# Changes to a minibinder against an Escherichia coli RHS protein

The target was an RHS repeat domain-containing protein from Escherichia coli, possibly a single domain of it.

Target sequence: GRRTEYGLKRRTEYGLNVVSGDITDITTPDGRETKFYYNDGNQLTAVVSPDGLESRREYDEPGRLVSETSRSGETVRYRYDDAHSELPATTTDATGSTRQMTWSRYGQLLAFTDCSGYQTRYEYD

Starting minibinder: MRVRFPDDDDSGETVRLPNGITAIGPFRQDGRRRLLVSAPGRYQLYDFDADALEEISRAEFERRLRER

Computed backbone of the complex, before any changes:
Amino acid sequence: GRRTEYGLKRRTEYGLNVVSGDITDITTPDGRETKFYYNDGNQLTAVVSPDGLESRREYDEPGRLVSETSRSGETVRYRYDDAHSELPATTTDATGSTRQMTWSRYGQLLAFTDCSGYQTRYEYD
Amino acid sequence: MRVRFPDDDDSGETVRLPNGITAIGPFRQDGRRRLLVSAPGRYQLYDFDADALEEISRAEFERRLRER
């Protein structure tokens, strides 16, 4: 950028929680601020954009992501079976369309079923 | 705590905090403005253009830092 005639340089700033390392806010040089909120497990639960619109995330008791709601209000939901607590069995998008996944005991995707019921199967060596 | 970085999207400054927290940015990568933060056992990537914050692996953090 220009250097000599503008001696001032505005900077992006951000806030940190000094214990967790969580980013708590970001301010661009024009003063626009984005804020980040966390639960007690330091998982992101909300992002508030400078325009005041908010995205959200929800988690179940073990800490797995169960929903995300965009700034436009669109929600994607995730369901898990007990056999694979970290890998979702079902996703449901904002239109209500549902997709299903089947996983091996080793975490490999075995099958994907789209919202029309068409299934793709995967083979592994 | 408040940390300041240059807003020119070049290779960003590194800020090291007492609790082993390190913040790097902002910088451009893949055409996007980004901020990386490491803490013990945790690595985050923030994308300014998407207002998106992502937990990433240590390997991914190191790769993105090297490629910035």

All structures and binding effects described here were predicted by computation, not measured.

## 1. Glu13 to Asp

Changing the binder's Glu13 to Asp was predicted to be neutral. This loop glutamate only grazed target Arg11, and the shorter aspartate made no lasting contact, so there was apparently little to lose. The starting design remained the running best.

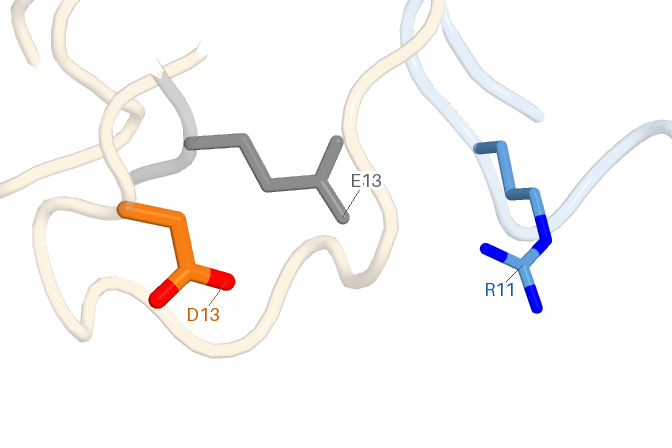
Binder Glu13 to Asp near target Arg11, with the old side chain gray, the new one orange and target residues blue. In every panel, a dashed line is a polar contact in that particular model; the discussion ignores those that don't recur across predictions.

## 2. Ala23 to Glu

Ala23 to Glu ranked about level with the running best and was not kept. Both side chains lay against target Tyr14 from the binder's third strand, and the added carboxylate found no charged partner.

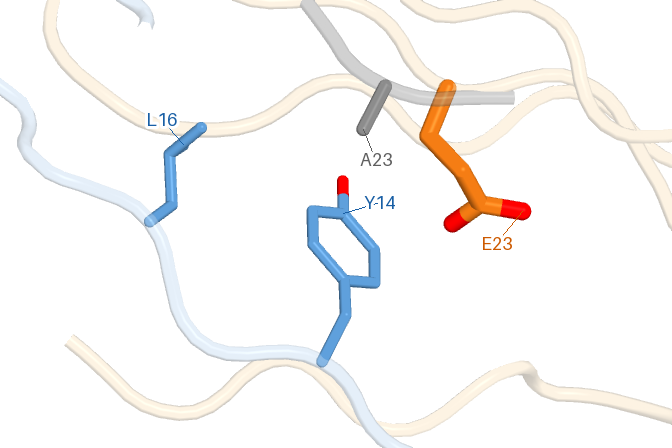
Binder Ala23 to Glu, with target Tyr14 and Leu16.

## 3. Arg2 to Leu

Arg2 to Leu was predicted to weaken binding and was dropped. From the binder's first strand, the arginine had formed salt bridges with target Glu13 and Asp25. Leucine cannot pair with these acids, which may be why the variant could not be placed reliably on the target.

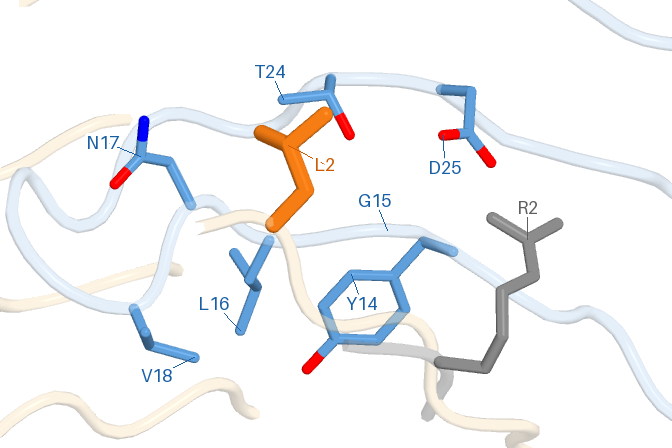
Binder Arg2 to Leu, overlaid on the earlier pose, near target Tyr14, Gly15 and Asp25.

## 4. Val37 to Tyr

Val37 to Tyr was predicted to be neutral and was left behind. Valine, in the binder's fifth strand, rested on target Ile23. Tyrosine also reached target Leu16 and Gly21, hydrogen-bonding to the glycine's backbone, but binder Ile21 lost its hold on that glycine, perhaps offsetting the gain.

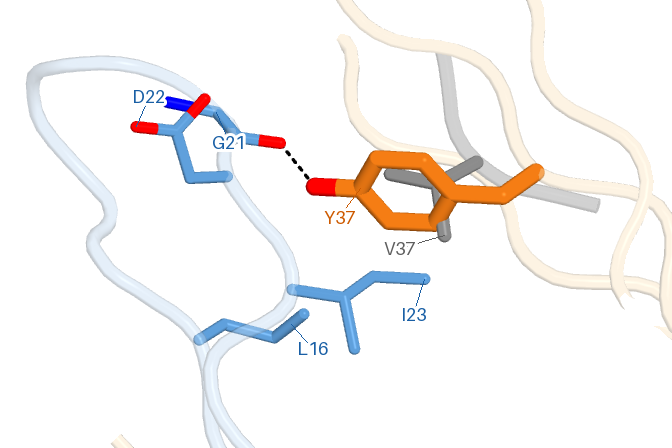
Binder Val37 to Tyr, with target Leu16, Gly21 and Ile23.

## 5. Ile21 to Leu

With Ile21 to Leu, the ranking hardly moved, and isoleucine stayed. This third-strand side chain traded target Val18 and Gly21 for target Leu16, seemingly an even exchange of nonpolar surface.

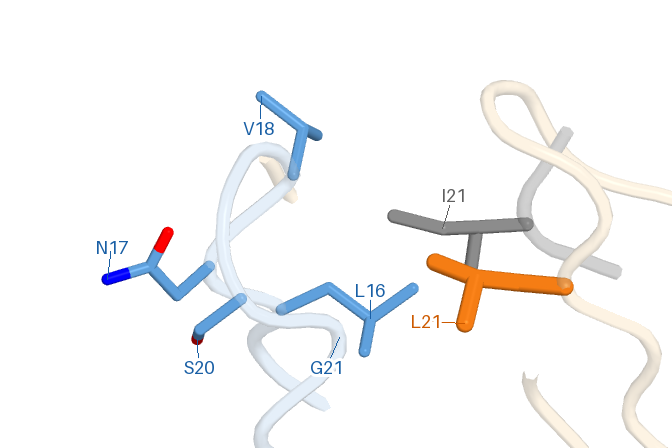
Binder Ile21 to Leu, with target Leu16, Val18 and Gly21.

## 6. Asp51 to Trp

Asp51 to Trp was predicted to strengthen binding, and this variant became the running best. The aspartate, in the binder's seventh strand, had formed a salt bridge with target Arg71. Tryptophan instead spread across target Ser49, Pro50, Asp51 and Arg71. A broad ring probably suited this patch better than an acid sitting near the target's own aspartate. Elsewhere, binder Pro6 and Asp8 gained hydrogen bonds to target Arg11 and Thr12, respectively.

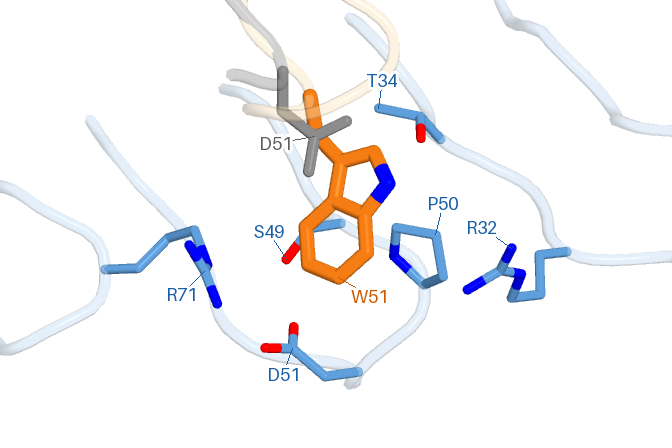
Binder Asp51 to Trp, with target Ser49, Pro50, Asp51 and Arg71.

## 7. Arg2 to Lys

The Arg2 to Lys variant ranked lower, so arginine was retained. Lysine preserved the salt bridge to target Asp25 but lost target Glu13 and Tyr14, and the binder's nearby loop lost contacts with target Thr12. Positive charge alone seemed insufficient, with arginine's reach and flat guanidinium group probably contributing too.

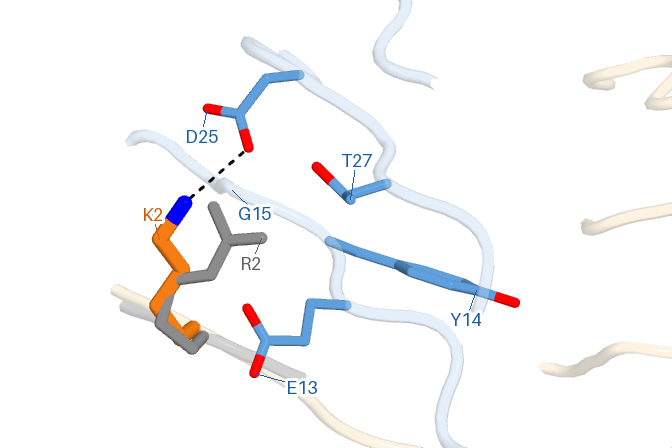
Binder Arg2 to Lys, with target Glu13, Tyr14 and Asp25.

## 8. Phe5 to Tyr and Gln44 to Glu

Together, Phe5 to Tyr and Gln44 to Glu were predicted to be strongly deleterious, and both were discarded. The binder's loop phenylalanine had touched target Thr12 and Tyr14, while its sixth-strand glutamine lay on target Ile23. No dependable binding mode emerged. Either a hydroxyl or a charge could have been awkward against these surfaces, but their effects could not be separated.

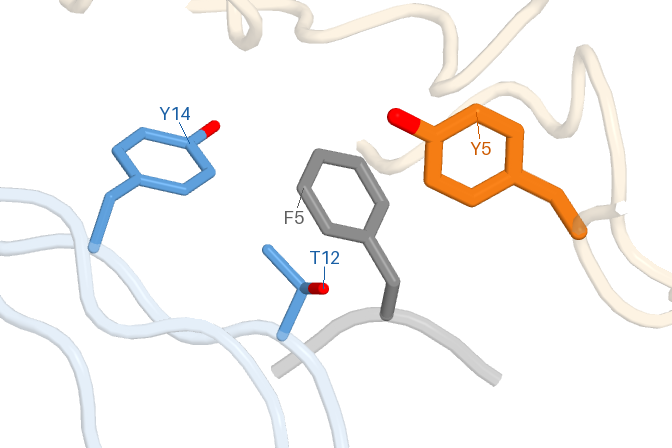
Binder Phe5 to Tyr, overlaid on the earlier pose, with target Thr12 and Tyr14.

## 9. Arg2 to Glu and Leu53 to Ile

Combining Arg2 to Glu with Leu53 to Ile ranked far lower, and neither was kept. The variant's position on the target was uncertain. Glutamate would likely repel target Glu13 and Asp25, the arginine's former partners. Isoleucine, branching closer to the backbone, might also have spoiled the seventh-strand leucine's fit against target Ile23 and Phe36.

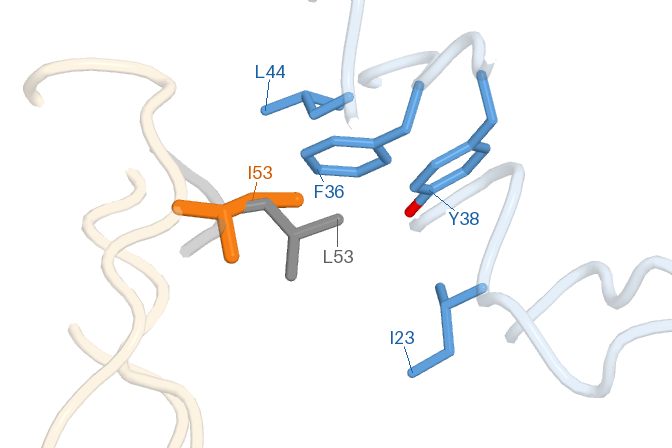
Binder Leu53 to Ile, with target Ile23, Phe36, Tyr38 and Leu44.

## 10. Arg2 to Asn and Trp51 to Val

The variant carrying Arg2 to Asn and Trp51 to Val was predicted to bind more weakly and was set aside. Asparagine made no salt bridges and only brushed target Tyr14, Gly15 and Asp25. Valine just skimmed target Ser49, Arg71 and their neighbors, and the binder shifted. Both smaller side chains lost grip, so either could have contributed.

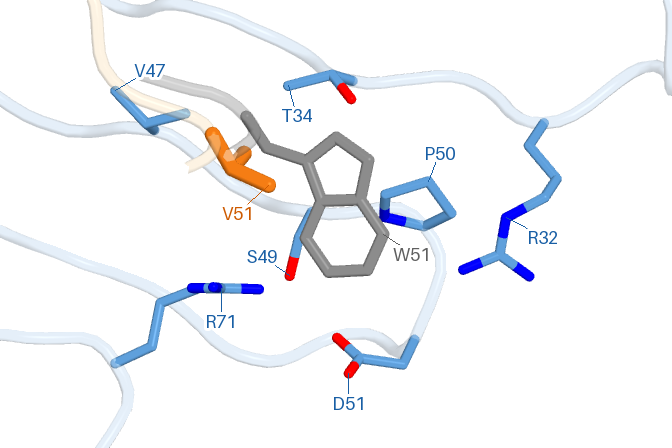
Binder Trp51 to Val, with target Thr34, Val47, Ser49 and Arg71.

## 11. Gln44 to Phe and Leu53 to Ile

Gln44 to Phe paired with Leu53 to Ile was predicted to weaken binding greatly, leaving the running best unchanged. Both original residues had leaned on target Ile23, and the variant found no convincing placement. Crowding there was plausible, but neither change was tested alone.

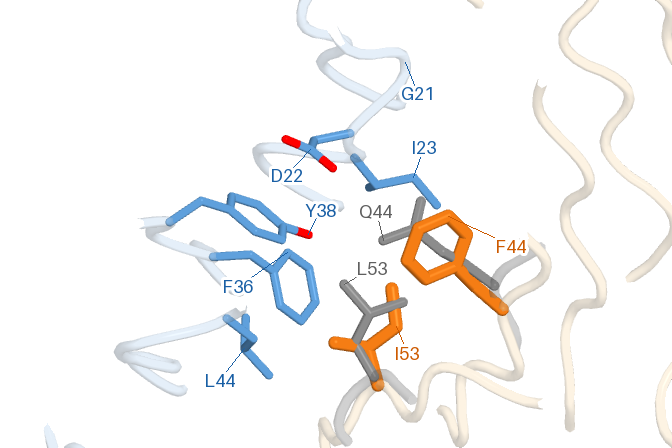
Binder Gln44 to Phe and Leu53 to Ile, with target Ile23, Phe36 and Leu44.

## 12. Phe5 to Pro

With Phe5 to Pro, the modelled interface improved, giving a new running best. Proline, which lacks an amide hydrogen, gave up the backbone hydrogen bond to target Thr12 but still lay against target Tyr14. Binder Leu17 gained contact with target Val18, and binder Ile21 with target Val19 and Gly21. The local contacts did not explain the gain, though proline may have stiffened the loop after the first strand in a useful shape.

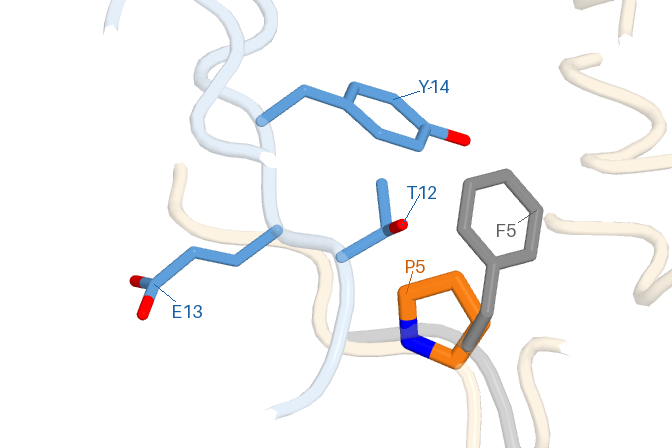
Binder Phe5 to Pro, with target Thr12, Glu13 and Tyr14.

## 13. Leu35 to Phe and Trp51 to Asn

Leu35 to Phe together with Trp51 to Asn ranked much lower, and both were rejected. The complex could not be modelled with confidence. Asparagine was probably too small to cover target Ser49, Pro50, Asp51 and Arg71 as tryptophan had, but phenylalanine might equally have crowded target Tyr14, where the fifth-strand leucine had rested.

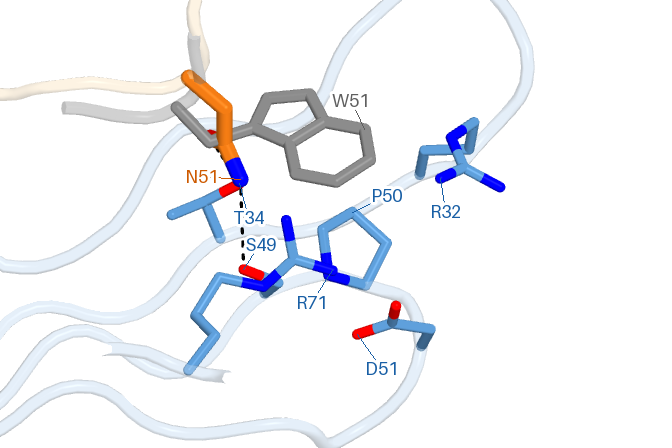
Binder Trp51 to Asn, with target Ser49, Pro50, Asp51 and Arg71.

## 14. Tyr46 to Met

The modelled interface deteriorated sharply with Tyr46 to Met, which was not adopted. From the binder's sixth strand, tyrosine had covered target Ile26 and Phe36 and hydrogen-bonded to target Thr34. Methionine touched target Ile23 and Ile26 but lost Phe36 and the hydrogen bond. Binder Phe48 also slipped off target Thr28, and Trp51 off target Ser49 and Arg71, suggesting that the rigid tyrosine helped seat this whole region.

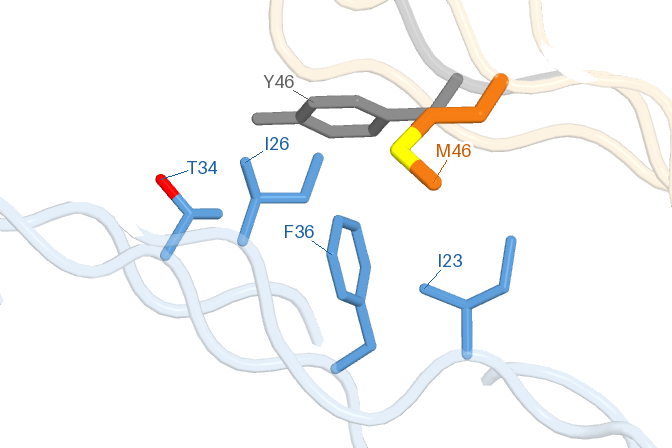
Binder Tyr46 to Met, with target Ile23, Ile26, Thr34 and Phe36.

## 15. Met1 to Gln

Met1 to Gln made no appreciable difference to predicted binding, and methionine stayed. Both residues hydrogen-bonded backbone to backbone with target Leu16 and touched target Val18. Such strand pairing depends little on the side chain, which probably explained the tolerance.

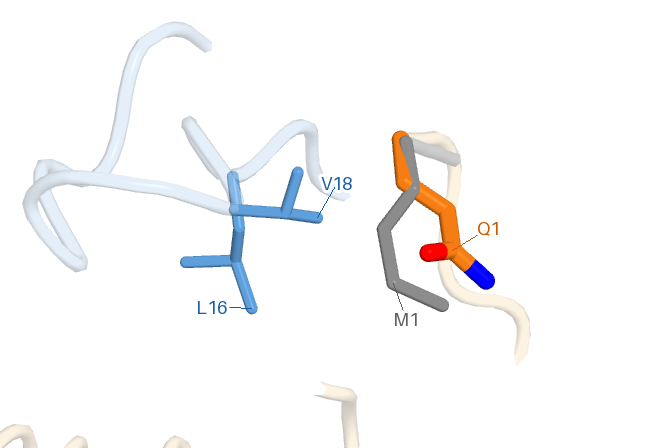
Binder Met1 to Gln, with target Leu16 and Val18.

## 16. Ala23 to Ile

Ala23 to Ile was predicted to be neutral and was not carried forward. Isoleucine kept target Tyr14 and added target Leu16, while binder Arg2 lost its contact with that tyrosine. As with glutamate earlier, a larger side chain fitted without evident benefit.

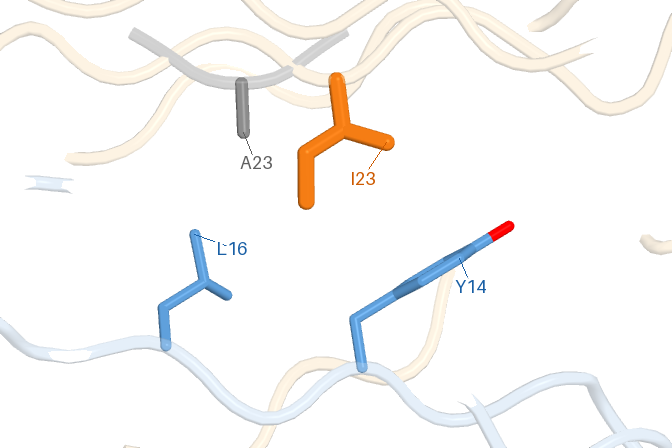
Binder Ala23 to Ile, with target Tyr14 and Leu16.

## 17. Pro6 to Gln and Arg34 to Tyr

Pro6 to Gln with Arg34 to Tyr was predicted to be beneficial, and both entered the running best. Proline had only grazed target Arg11, whereas glutamine hydrogen-bonded to it through the backbone. Binder Asp7 and Asp9 also engaged that arginine, although binder Arg2 lost its salt bridge to target Glu13. Neither residue at position 34, in the fifth strand, held a persistent target contact. A better-seated loop was a plausible explanation, but neither change could be credited separately.

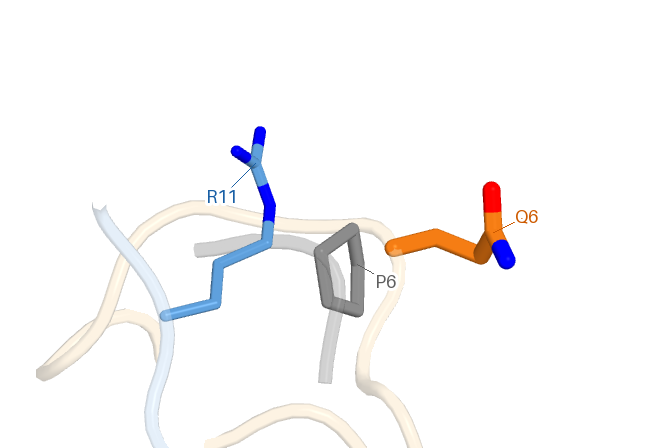
Binder Pro6 to Gln, with target Arg11.

## 18. Pro5 to Phe

Reverting Pro5 to Phe ranked lower, so proline remained. Phenylalanine restored the backbone hydrogen bond with target Thr12 and kept target Tyr14, but binder positions 5 and 7 lost their backbone bonds to target Arg11. Binder Val3 also left target Leu16. This supported the idea that proline helped shape the loop.

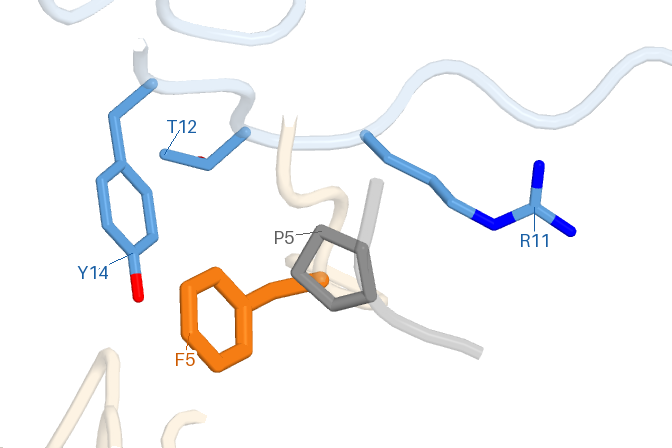
Binder Pro5 to Phe, with target Arg11, Thr12 and Tyr14.

## What this target wants from a binder

The best design overall carried Phe5 to Pro, Pro6 to Gln, Arg34 to Tyr and Asp51 to Trp. It ranked far above the start, with a confidently predicted interface.

Final sequence: MRVRPQDDDDSGETVRLPNGITAIGPFRQDGRRYLLVSAPGRYQLYDFDAWALEEISRAEFERRLRER

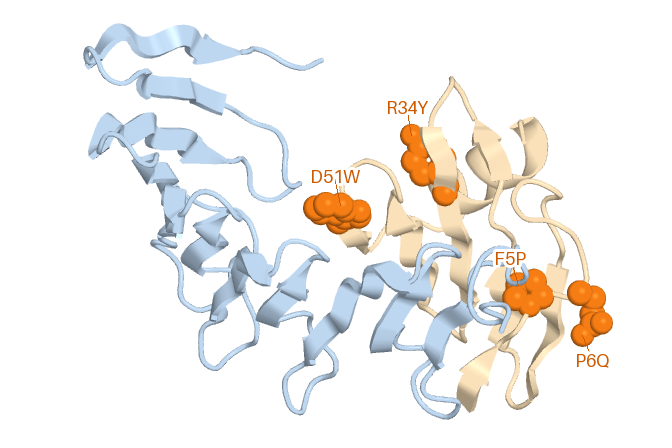
The final complex, with the target pale blue, the binder pale orange and changed side chains as orange spheres.

The predictions favored a binder whose first strand paired with the target's backbone at Tyr14 and Leu16, with arginine at binder position 2 reaching target Asp25 and Tyr14. Next came proline at position 5 and a polar, acidic loop around target Arg11 and Thr12.

On the neighboring surface, they favored aromatic side chains: binder Tyr46 against target Ile26, Thr34 and Phe36, and binder Trp51 across the patch around target Pro50 and Arg71. Binder Phe48 and Leu53 added nonpolar packing, and binder Arg42 paired with target Asp22, though none was varied alone.

Binder positions 1, 13, 21, 23 and 37 tolerated the changes tried without a predicted gain. The predictions argued against replacing Arg2, even with lysine, and against losing the rings at positions 46 and 51. Changes at positions 35, 44 and 53 warranted caution, having appeared only in pairs that ranked far lower.